# Reading an antibody interface on NADH dehydrogenase

A phenylalanine on a short helical stretch marks this site on NADH dehydrogenase from Bacteroidota, with leucines, serines and a lysine nearby. The binder is an antibody Fv. All structures here, and all judgements of whether a swap helps, harms or preserves binding, are computed rather than measured.

Target: MAEKIEITICLGSSCFSRGNGKALKAINAFLEENKLKDKVFFHGELCTGNCAKGPILKVEDKLYEEVDPDSVVEILNGVFGLV

Starting Fv: VH: QVQLVQSGAEVKKPGSSVKVSCKASGYTEDYDFLHWVRQAPGQGLEWIGYIWLFNDNTEYNQKFKDKATITADESTNTAYMELSSLRSEDTAVYYCARNRGPSYYWGQGTLVTVSS VL: DIQMTQSPSTLSASVGDRVTITCSASSSVYELHWYQQKPGKAPKLLIYTASNLASGVPARFSGSGSGTEFTLTISSLQPDDFATYYCHQTSSKPYTFGQGTKVEVK

Predicted structure:
Amino acid sequence: MAEKIEITICLGSSCFSRGNGKALKAINAFLEENKLKDKVFFHGELCTGNCAKGPILKVEDKLYEEVDPDSVVEILNGVFGLV
Amino acid sequence: QVQLVQSGAEVKKPGSSVKVSCKASGYTEDYDFLHWVRQAPGQGLEWIGYIWLFNDNTEYNQKFKDKATITADESTNTAYMELSSLRSEDTAVYYCARNRGPSYYWGQGTLVTVSS
Amino acid sequence: DIQMTQSPSTLSASVGDRVTITCSASSSVYELHWYQQKPGKAPKLLIYTASNLASGVPARFSGSGSGTEFTLTISSLQPDDFATYYCHQTSSKPYTFGQGTKVEVK
């Protein structure tokens, strides 16, 4: 059986205000376009413990700071081996 | 912009269950969080848990893990909380609250009275 | 669990007074919020993330602090401000509230 990748996005007041609502939409669009929704456990959190360095995206145990809608797509391209 | 309307007050006997509803209208997003919070008479506020409406992922305060079950019905824009094995200590006003980042919207509260 | 302790529990004040309420957390928090609640009403968000004024909230309300110590200030108390105030953290589950501070007429 295929192992799903855990992705966590911080949607707390700080991260959301800095743009993670838009980043969430970009992630969702990426997963739809590439038919990857079944390969991901996608979690929203109000705080990942790193909100001061937000916006935050976490993929497995790797934490990405100061993300935006473009960089989250780049991160996911790398994670799934796409170009 | 979002209004949350909760179901009416309930009077229940110990050992029974109750299901409180929270219907949203206005501008909603599927990535909103829907929380349940309770307030016993004359007391402070306790967070029970939430459902992330994007994928129905739930998180609970461990105190309420075996007491509360949170669900949502996307087609009716309604979230629910079921409380089981009611005790007199569960007498409280139960609020739903919906957030999108820093924007928070609260329901009017539902009084659940548990009396023997 | 992160425990939130408010001081004072009750405060008697007059219109025009400067009111200060403190909130102490048992561990460091970043997402610290302040709520106002009047009897029979749902809580209303005043301040989010320690110092940001929520939409529609009068400028006489302000928040400050970081780490474990936070303050809500009302620069000039108005009749509408007699209420109970709660601090609330959403940094660590379970999300917790302070015990509340009742601001009442002197």
């Amino acid at each position: 059986m295929a192992e799903k990748i855990e992705i966590t996005i911080c949607l707390g007041s700080s991260c959301f205000s800095r743009g993670n609502g838009k980043a969430l939409k970009a992630i969702n669009a990426f997963l739809e376009e590439n038919k990857l929704k079944d390969k991901v456990f996608f979690h929203g959190e109000l705080c990942t413990g790193n909100c001061a360095k937000g916006p935050i995206l976490k993929v497995e145990d790797k934490l990405y700071e100061e993300v935006d809608p473009d960089s989250v797509v780049e991160i996911l391209n790398g994670v799934f081996g796409l170009v | 912009q979002v209004q949350l309307v909760q179901s009416g007050a309930e009077v229940k006997k110990p050992g029974s269950s109750v299901k409180v509803s929270c219907k949203a209208s206005g501008y909603t997003e599927d990535y909103d969080f829907l929380h349940w919070v309770r307030q016993a008479p004359g007391q402070g506020l306790e967070w029970i848990g939430y459902i992330w409406l994007f994928n129905d992922n739930t998180e609970y305060n461990q105190k309420f893990k075996d007491k509360a079950t949170i669900t949502a019905d996307e087609s009716t824009n309604t979230a629910y909380m079921e409380l089981s094995s009611l005790r007199s200590e569960d007498t409280a006003v139960y609020y739903c609250a919906r957030n999108r980042g820093p924007s928070y919207y609260w329901g009017q509260g539902t009084l659940v009275t548990v009396s023997s | 669990d992160i425990q939130m302790t408010q001081s004072p529990s009750t405060l008697s004040a007059s219109v025009g007074d400067r009111v200060t309420i403190t909130c102490s957390a048992s561990s460091s928090v970043y997402e610290l919020h302040w709520y106002q609640q009047k009897p029979g009403k749902a809580p209303k968000l005043l301040i989010y993330t320690a110092s940001n004024l929520a939409s529609g909230v009068p400028a006489r309300f302000s928040g400050s602090g970081s780490g474990t110590e936070f303050t809500l200030t009302i620069s000039s108390l108005q009749p509408d401000d007699f209420a109970t105030y709660y601090c609330h953290q959403t940094s660590s589950k379970p999300y917790t509230f302070g015990q509340g501070t009742k601001v009442e007429v002197k």

Binder residues are marked HC (heavy chain) or LC (light chain), and unmarked residues belong to the target. Numbering is sequential along each chain, with no antibody scheme applied. Each variant is compared with the parent sequence, the best design up to that point.

## Around Leu46 and Ser13

Is LC Y95A affinity-enhancing, affinity-reducing or affinity-neutral?

Prediction: About neutral, and the parent sequence stays. LC Tyr95 in CDR-L3 rests against Leu46, whereas alanine makes no lasting contact. HC Tyr50 picks up Leu46, which may compensate, although HC Pro102 leaves Phe16 and LC Tyr30 loses its hydrogen bond to Arg18.

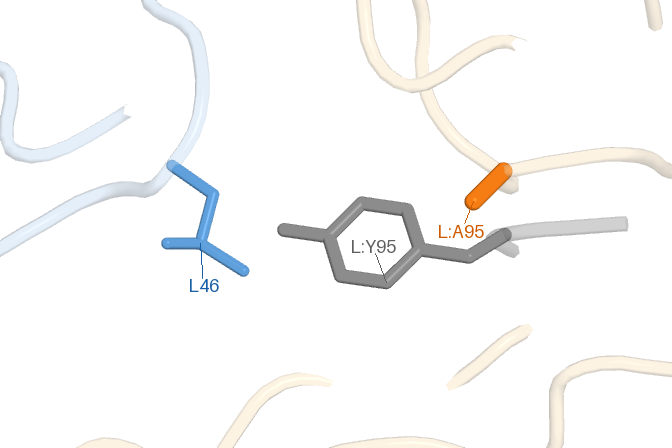
LC Y95A is shown beside Leu46, with the old side chain gray, the new one orange and target residues blue. These views use one predicted model apiece and draw its polar contacts as dashes; the text counts only contacts that most of the models share.

What's the verdict on HC H35N with HC G101F?

Prediction: Unfavourable, with weaker binding, so neither is kept. HC His35 in CDR-H1 grazes Leu46, and asparagine loses that touch. In CDR-H3, phenylalanine presses on Ser13 where glycine only skims the surface, while HC Pro102 loses Ser13 and Phe16. The ring may crowd the loop, but either swap could be responsible.

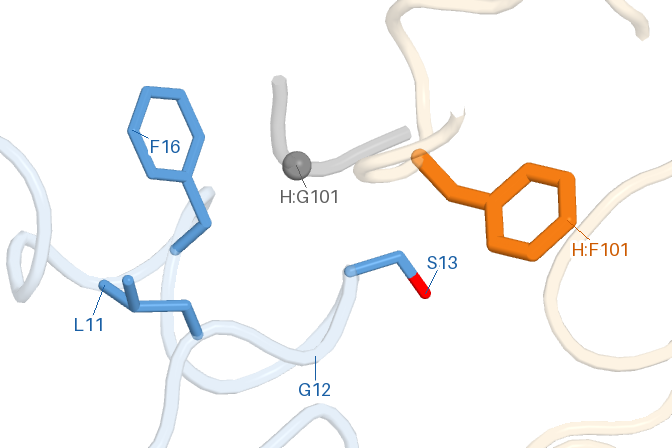
HC G101F is shown with Leu11, Gly12, Ser13 and Phe16.

Does LC H33L impair, preserve or enhance binding?

Prediction: Binding is roughly preserved, and the parent sequence stays. The CDR-L1 histidine only brushes Ser13, and leucine has no stable contact, so that touch seems dispensable.

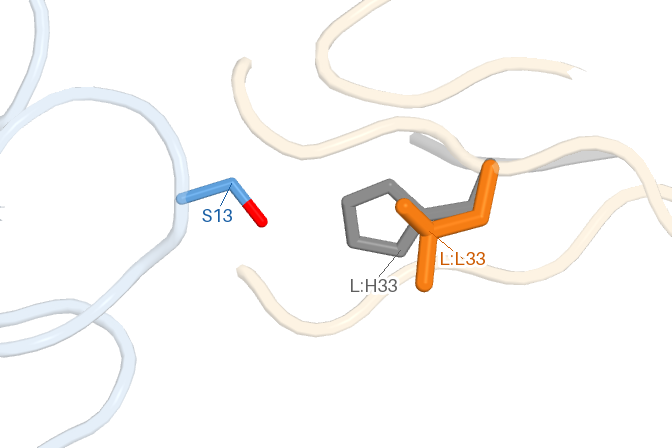
LC H33L is shown beside Ser13.

## The Lys25 helix and the His43 strand

If we swap in HC Y31D and HC N57D, does the binder hold on any differently?

Prediction: Yes, it holds on better, and both swaps enter the parent sequence. HC Tyr31 in CDR-H1 lies against Phe16, Leu24 and Lys25. Aspartate keeps Leu24 and forms a salt bridge with Lys25, as neighbouring HC Asp30 now does too. In CDR-H2, HC Asp57 turns a faint touch on His43 into a hydrogen bond. Acids plausibly suit these lysine and histidine partners, though neither swap is tested alone.

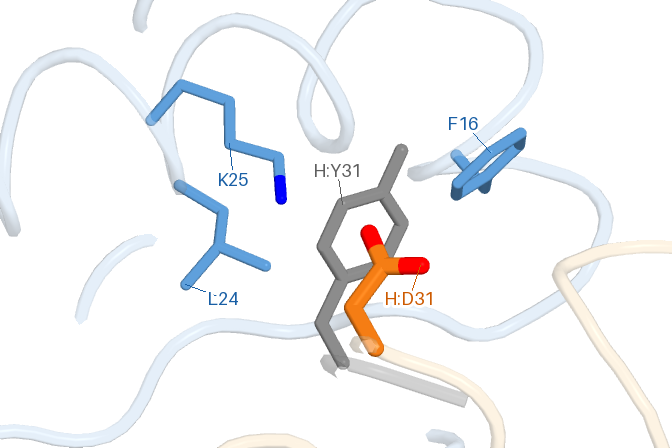
HC Y31D is shown with Phe16, Leu24 and Lys25.

How would ordering HC W52K with HC N55E change the binder I have now?

Prediction: It would be far worse, so the pair is dropped. In CDR-H2, HC Trp52 covers Leu11, Leu24, Phe42, His43 and Gly44, while HC Asn55 hydrogen-bonds to the Phe42 backbone. The variant cannot be placed reliably on the target, so its contacts are unknown. Bringing charges to this largely nonpolar patch is probably costly.

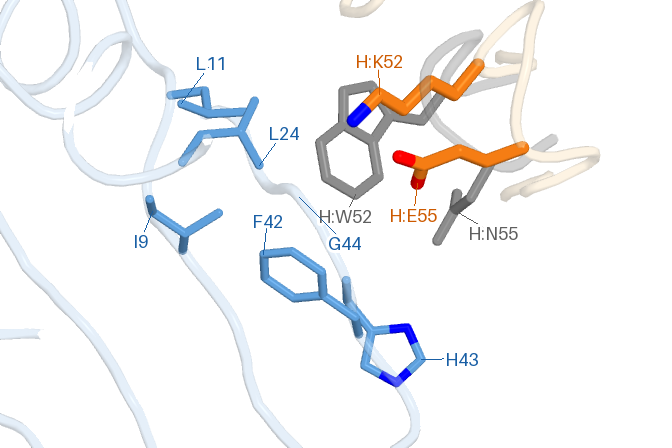
HC W52K and HC N55E are overlaid on the parent's pose near Leu11, Leu24 and Phe42.

How would you categorise the effect of HC W52F with LC S91Y on affinity?

Prediction: Affinity-reducing, and neither is retained. Phenylalanine keeps Leu11 and Gly44 but loses Leu24, Phe42 and His43. In CDR-L3, where serine just reaches Cys47, tyrosine lies against Cys47 and Gly49 and hydrogen-bonds to the Gly49 backbone. Those gains apparently cannot replace tryptophan's broad ring.

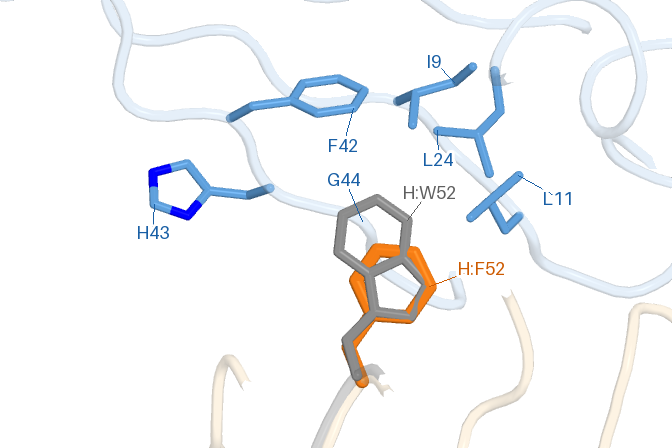
HC W52F is shown with Ile9, Leu11, Leu24, Phe42, His43 and Gly44.

## CDR-H3 and its neighbours

What's the verdict on HC N99I with HC R100F?

Prediction: Strongly unfavourable, so the parent sequence stands. Isoleucine loses asparagine's slight contact with Leu46, while phenylalanine sits on Phe16 as arginine does. HC Pro102 trades Ser13 for Phe16, and HC Asp30 and HC Asp31 lose their salt bridges to Lys25. A greasier CDR-H3 may shift how the binder sits.

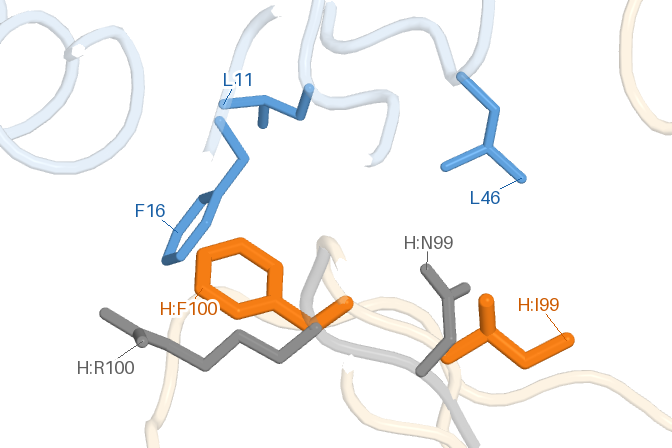
HC R100F and HC N99I are shown with Leu11, Phe16 and Leu46.

Is binding impaired, preserved or enhanced by HC D31I with HC R100Y?

Prediction: Impaired, and the swaps are set aside. Isoleucine contacts Phe16 and Leu24 but cannot keep aspartate's salt bridge to Lys25, while tyrosine maintains arginine's contact with Phe16. HC Glu29 replaces HC Asp30 as a partner for Lys25. The missing charge at HC 31 is a plausible cause, though it is not isolated.

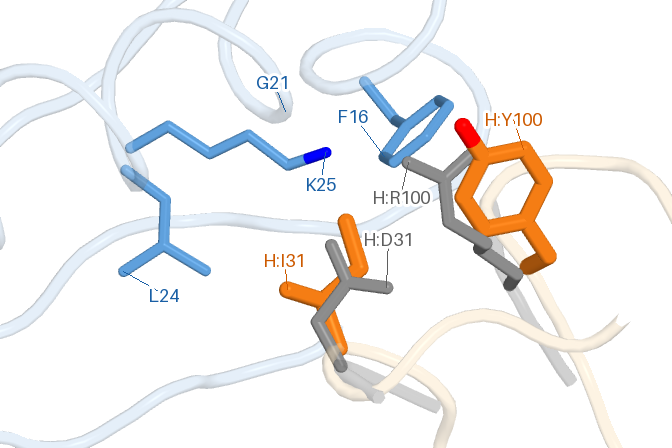
HC D31I and HC R100Y are shown with Phe16, Gly21, Leu24 and Lys25.

With HC N99M and LC E31T swapped in, does the grip change?

Prediction: Yes, it loosens greatly, and neither is kept. LC Glu31 in CDR-L1 hydrogen-bonds to the Ser14 backbone and leans on Cys47, whereas the shorter threonine only grazes Cys47. Methionine exchanges a faint touch on Leu46 for one on Ser13. The HC Gly101 backbone gains a hydrogen bond to Ser13, but HC Pro102 leaves that serine and the Lys25 salt bridges disappear, suggesting a wider disturbance.

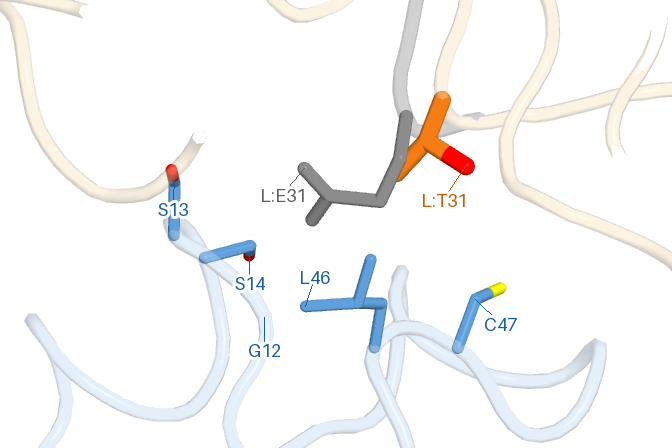
LC E31T is shown with Gly12, Ser13, Ser14, Leu46 and Cys47.

## CDR-H2 and the light-chain framework

How would ordering HC Y50F with LC Y48L change my binder?

Prediction: It would be better, and both swaps are carried forward. HC Tyr50 in CDR-H2 hydrogen-bonds to the Gly44 backbone, which phenylalanine, lacking the hydroxyl, cannot do. It merely brushes Gly44. In the framework, LC Tyr48 rests on Ser13, which leucine hardly reaches. Both contacts diminish, so they do not explain the gain.

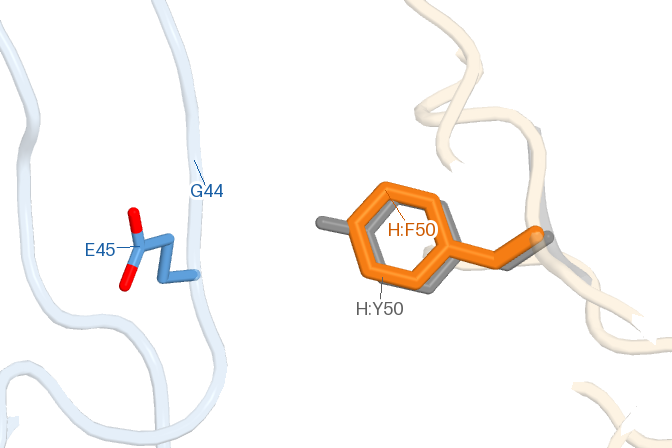
HC Y50F is shown with Gly44 and Glu45.

Is HC F54N affinity-enhancing, affinity-reducing or affinity-neutral?

Prediction: Affinity-enhancing, and it joins the parent sequence. The CDR-H2 phenylalanine lies against Leu24, Asn28 and Phe42, whereas asparagine hydrogen-bonds to Asn28. HC Trp52 now reaches Ile9, HC Glu29 pairs with Lys25 and LC Glu31 meets Gly12, although LC Tyr30 leaves Ala52. A smaller, polar residue may both match Asn28 and let its neighbours settle closer.

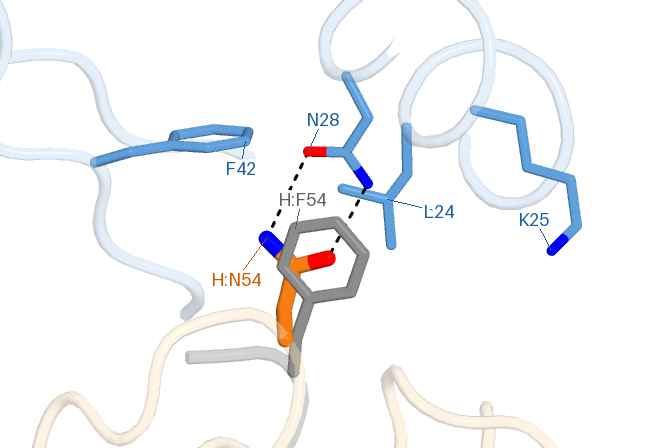
HC F54N is shown with Leu24, Lys25, Asn28 and Phe42.

## From the Ser13 region across to Phe42

What's the verdict on HC G101M with LC T49Y?

Prediction: Unfavourable, with much weaker binding, so both are discarded. Methionine presses on Ser13 and Leu46, replacing glycine's light touches. LC Thr49 in CDR-L2 hydrogen-bonds to Ser13, while tyrosine only skims Gly12 and Ser13. HC Pro102 also loses Ser13, and HC Glu29 loses Lys25. Added bulk on either chain could be responsible.

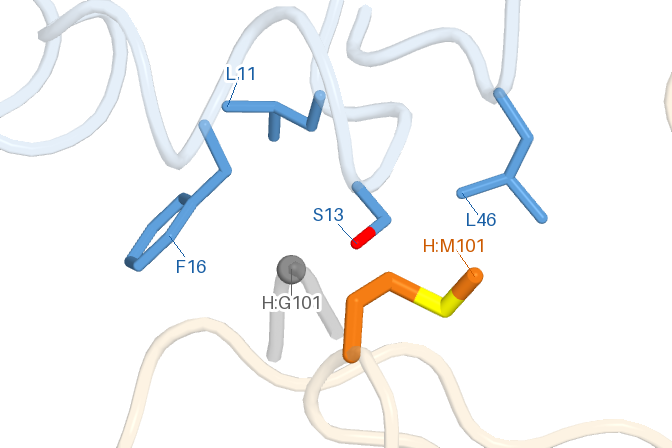
HC G101M is shown with Leu11, Ser13, Phe16 and Leu46.

Do HC W52H and LC E31H together impair, preserve or enhance binding?

Prediction: They impair it severely and are not kept. In the parent, HC Trp52 spans the patch around Ile9, Leu11, Leu24 and Phe42, and LC Glu31 contacts Gly12 and Cys47. No dependable bound arrangement emerges for the variant. Histidine is probably too small and polar to replace tryptophan, but the lost glutamate may also matter.

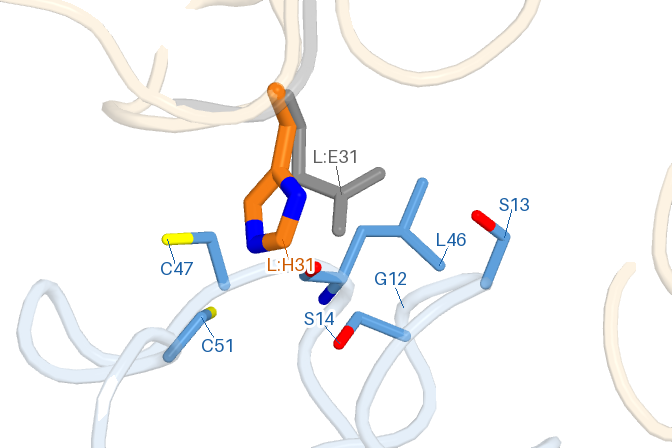
LC E31H is overlaid on the parent's pose near Gly12, Ser13, Ser14 and Cys47.

If we swap in HC G101R, does the binder hold on any differently?

Prediction: Yes, it holds far less well, and glycine stays. Arginine lies against Leu11 and Phe16, which glycine only grazes, but HC Arg100 loses Phe16 and HC Glu29 loses its salt bridge to Lys25. This lone swap suggests that a large side chain here displaces useful contacts, consistent with the phenylalanine and methionine variants.

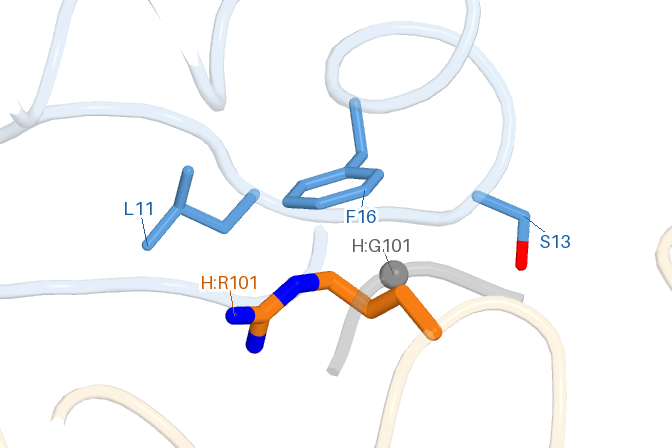
HC G101R is shown with Leu11, Ser13 and Phe16.

What sort of binder would I get by ordering HC F33Q with HC G101A?

Prediction: A far worse one, so the parent sequence stands. HC Phe33 in CDR-H1 covers Leu11, Gly44, Glu45 and Leu46, while HC Gly101 sits lightly by Leu11, Ser13 and Phe16. The variant's placement is too uncertain to assign contacts. Losing the ring, adding a methyl group in a tight spot, or both could account for the result.

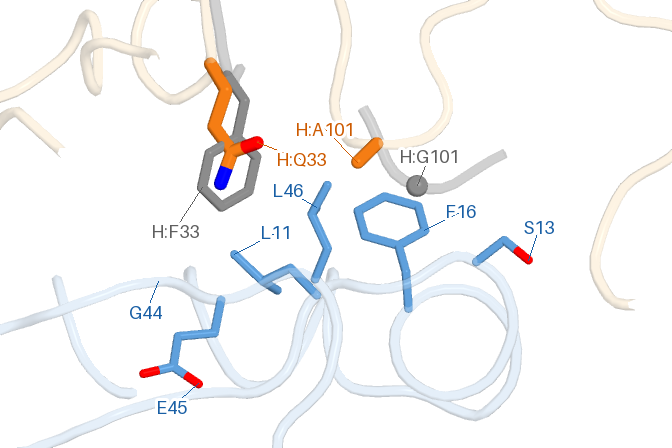
HC F33Q and HC G101A are overlaid on the parent's pose near Leu11, Ser13, Phe16, Gly44, Glu45 and Leu46.

How would you categorise the effect of HC N55F on affinity?

Prediction: Sharply affinity-reducing, and asparagine stays. Phenylalanine contacts Phe42 but cannot make asparagine's hydrogen bond to its backbone. HC Trp52 also loses Ile9, and HC Asn54 loses its bond to Asn28. HC Asn55 therefore seems to position CDR-H2.

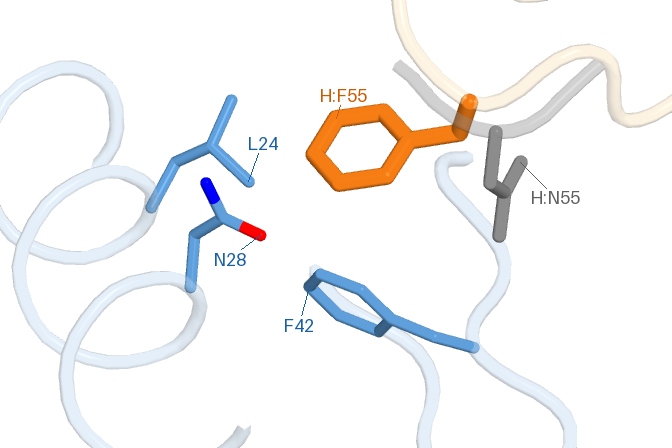
HC N55F is shown with Leu24, Asn28 and Phe42.

## The whole interface

The best design carries HC Y31D, HC Y50F, HC F54N, HC N57D and LC Y48L. It is predicted to be far better than the start, with a confidently modelled interface.

Final Fv: VH: QVQLVQSGAEVKKPGSSVKVSCKASGYTEDDDFLHWVRQAPGQGLEWIGFIWLNNDDTEYNQKFKDKATITADESTNTAYMELSSLRSEDTAVYYCARNRGPSYYWGQGTLVTVSS VL: DIQMTQSPSTLSASVGDRVTITCSASSSVYELHWYQQKPGKAPKLLILTASNLASGVPARFSGSGSGTEFTLTISSLQPDDFATYYCHQTSSKPYTFGQGTKVEVK

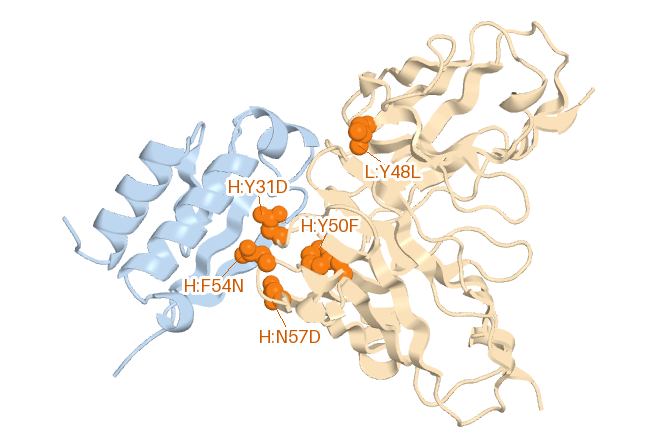
The final complex is shown with the target pale blue, the binder pale orange and the changed side chains as orange spheres.

The predictions favour an aromatic core, with HC Trp52 and HC Phe33 covering Leu11 and the stretch from Phe42 to Leu46. Around it they favour matched polar groups: HC Asn55 for the Phe42 backbone, HC Asn54 for Asn28, and aspartates at HC 31 and HC 57, introduced together, for Lys25 and His43. HC Phe50 and LC Leu48 are preferred as a pair, for reasons the contacts leave open.

Near Ser13 and Phe16, they favour glycine at HC 101 and, on the weaker evidence of paired swaps, keeping HC Asn99, HC Arg100, LC Glu31 and LC Thr49. LC 33 and LC 95 tolerate the swaps tried. The predictions argue against shrinking or charging the aromatic core, adding bulk at HC 101, and trading the hydrogen bond of HC Asn55 for nonpolar contact.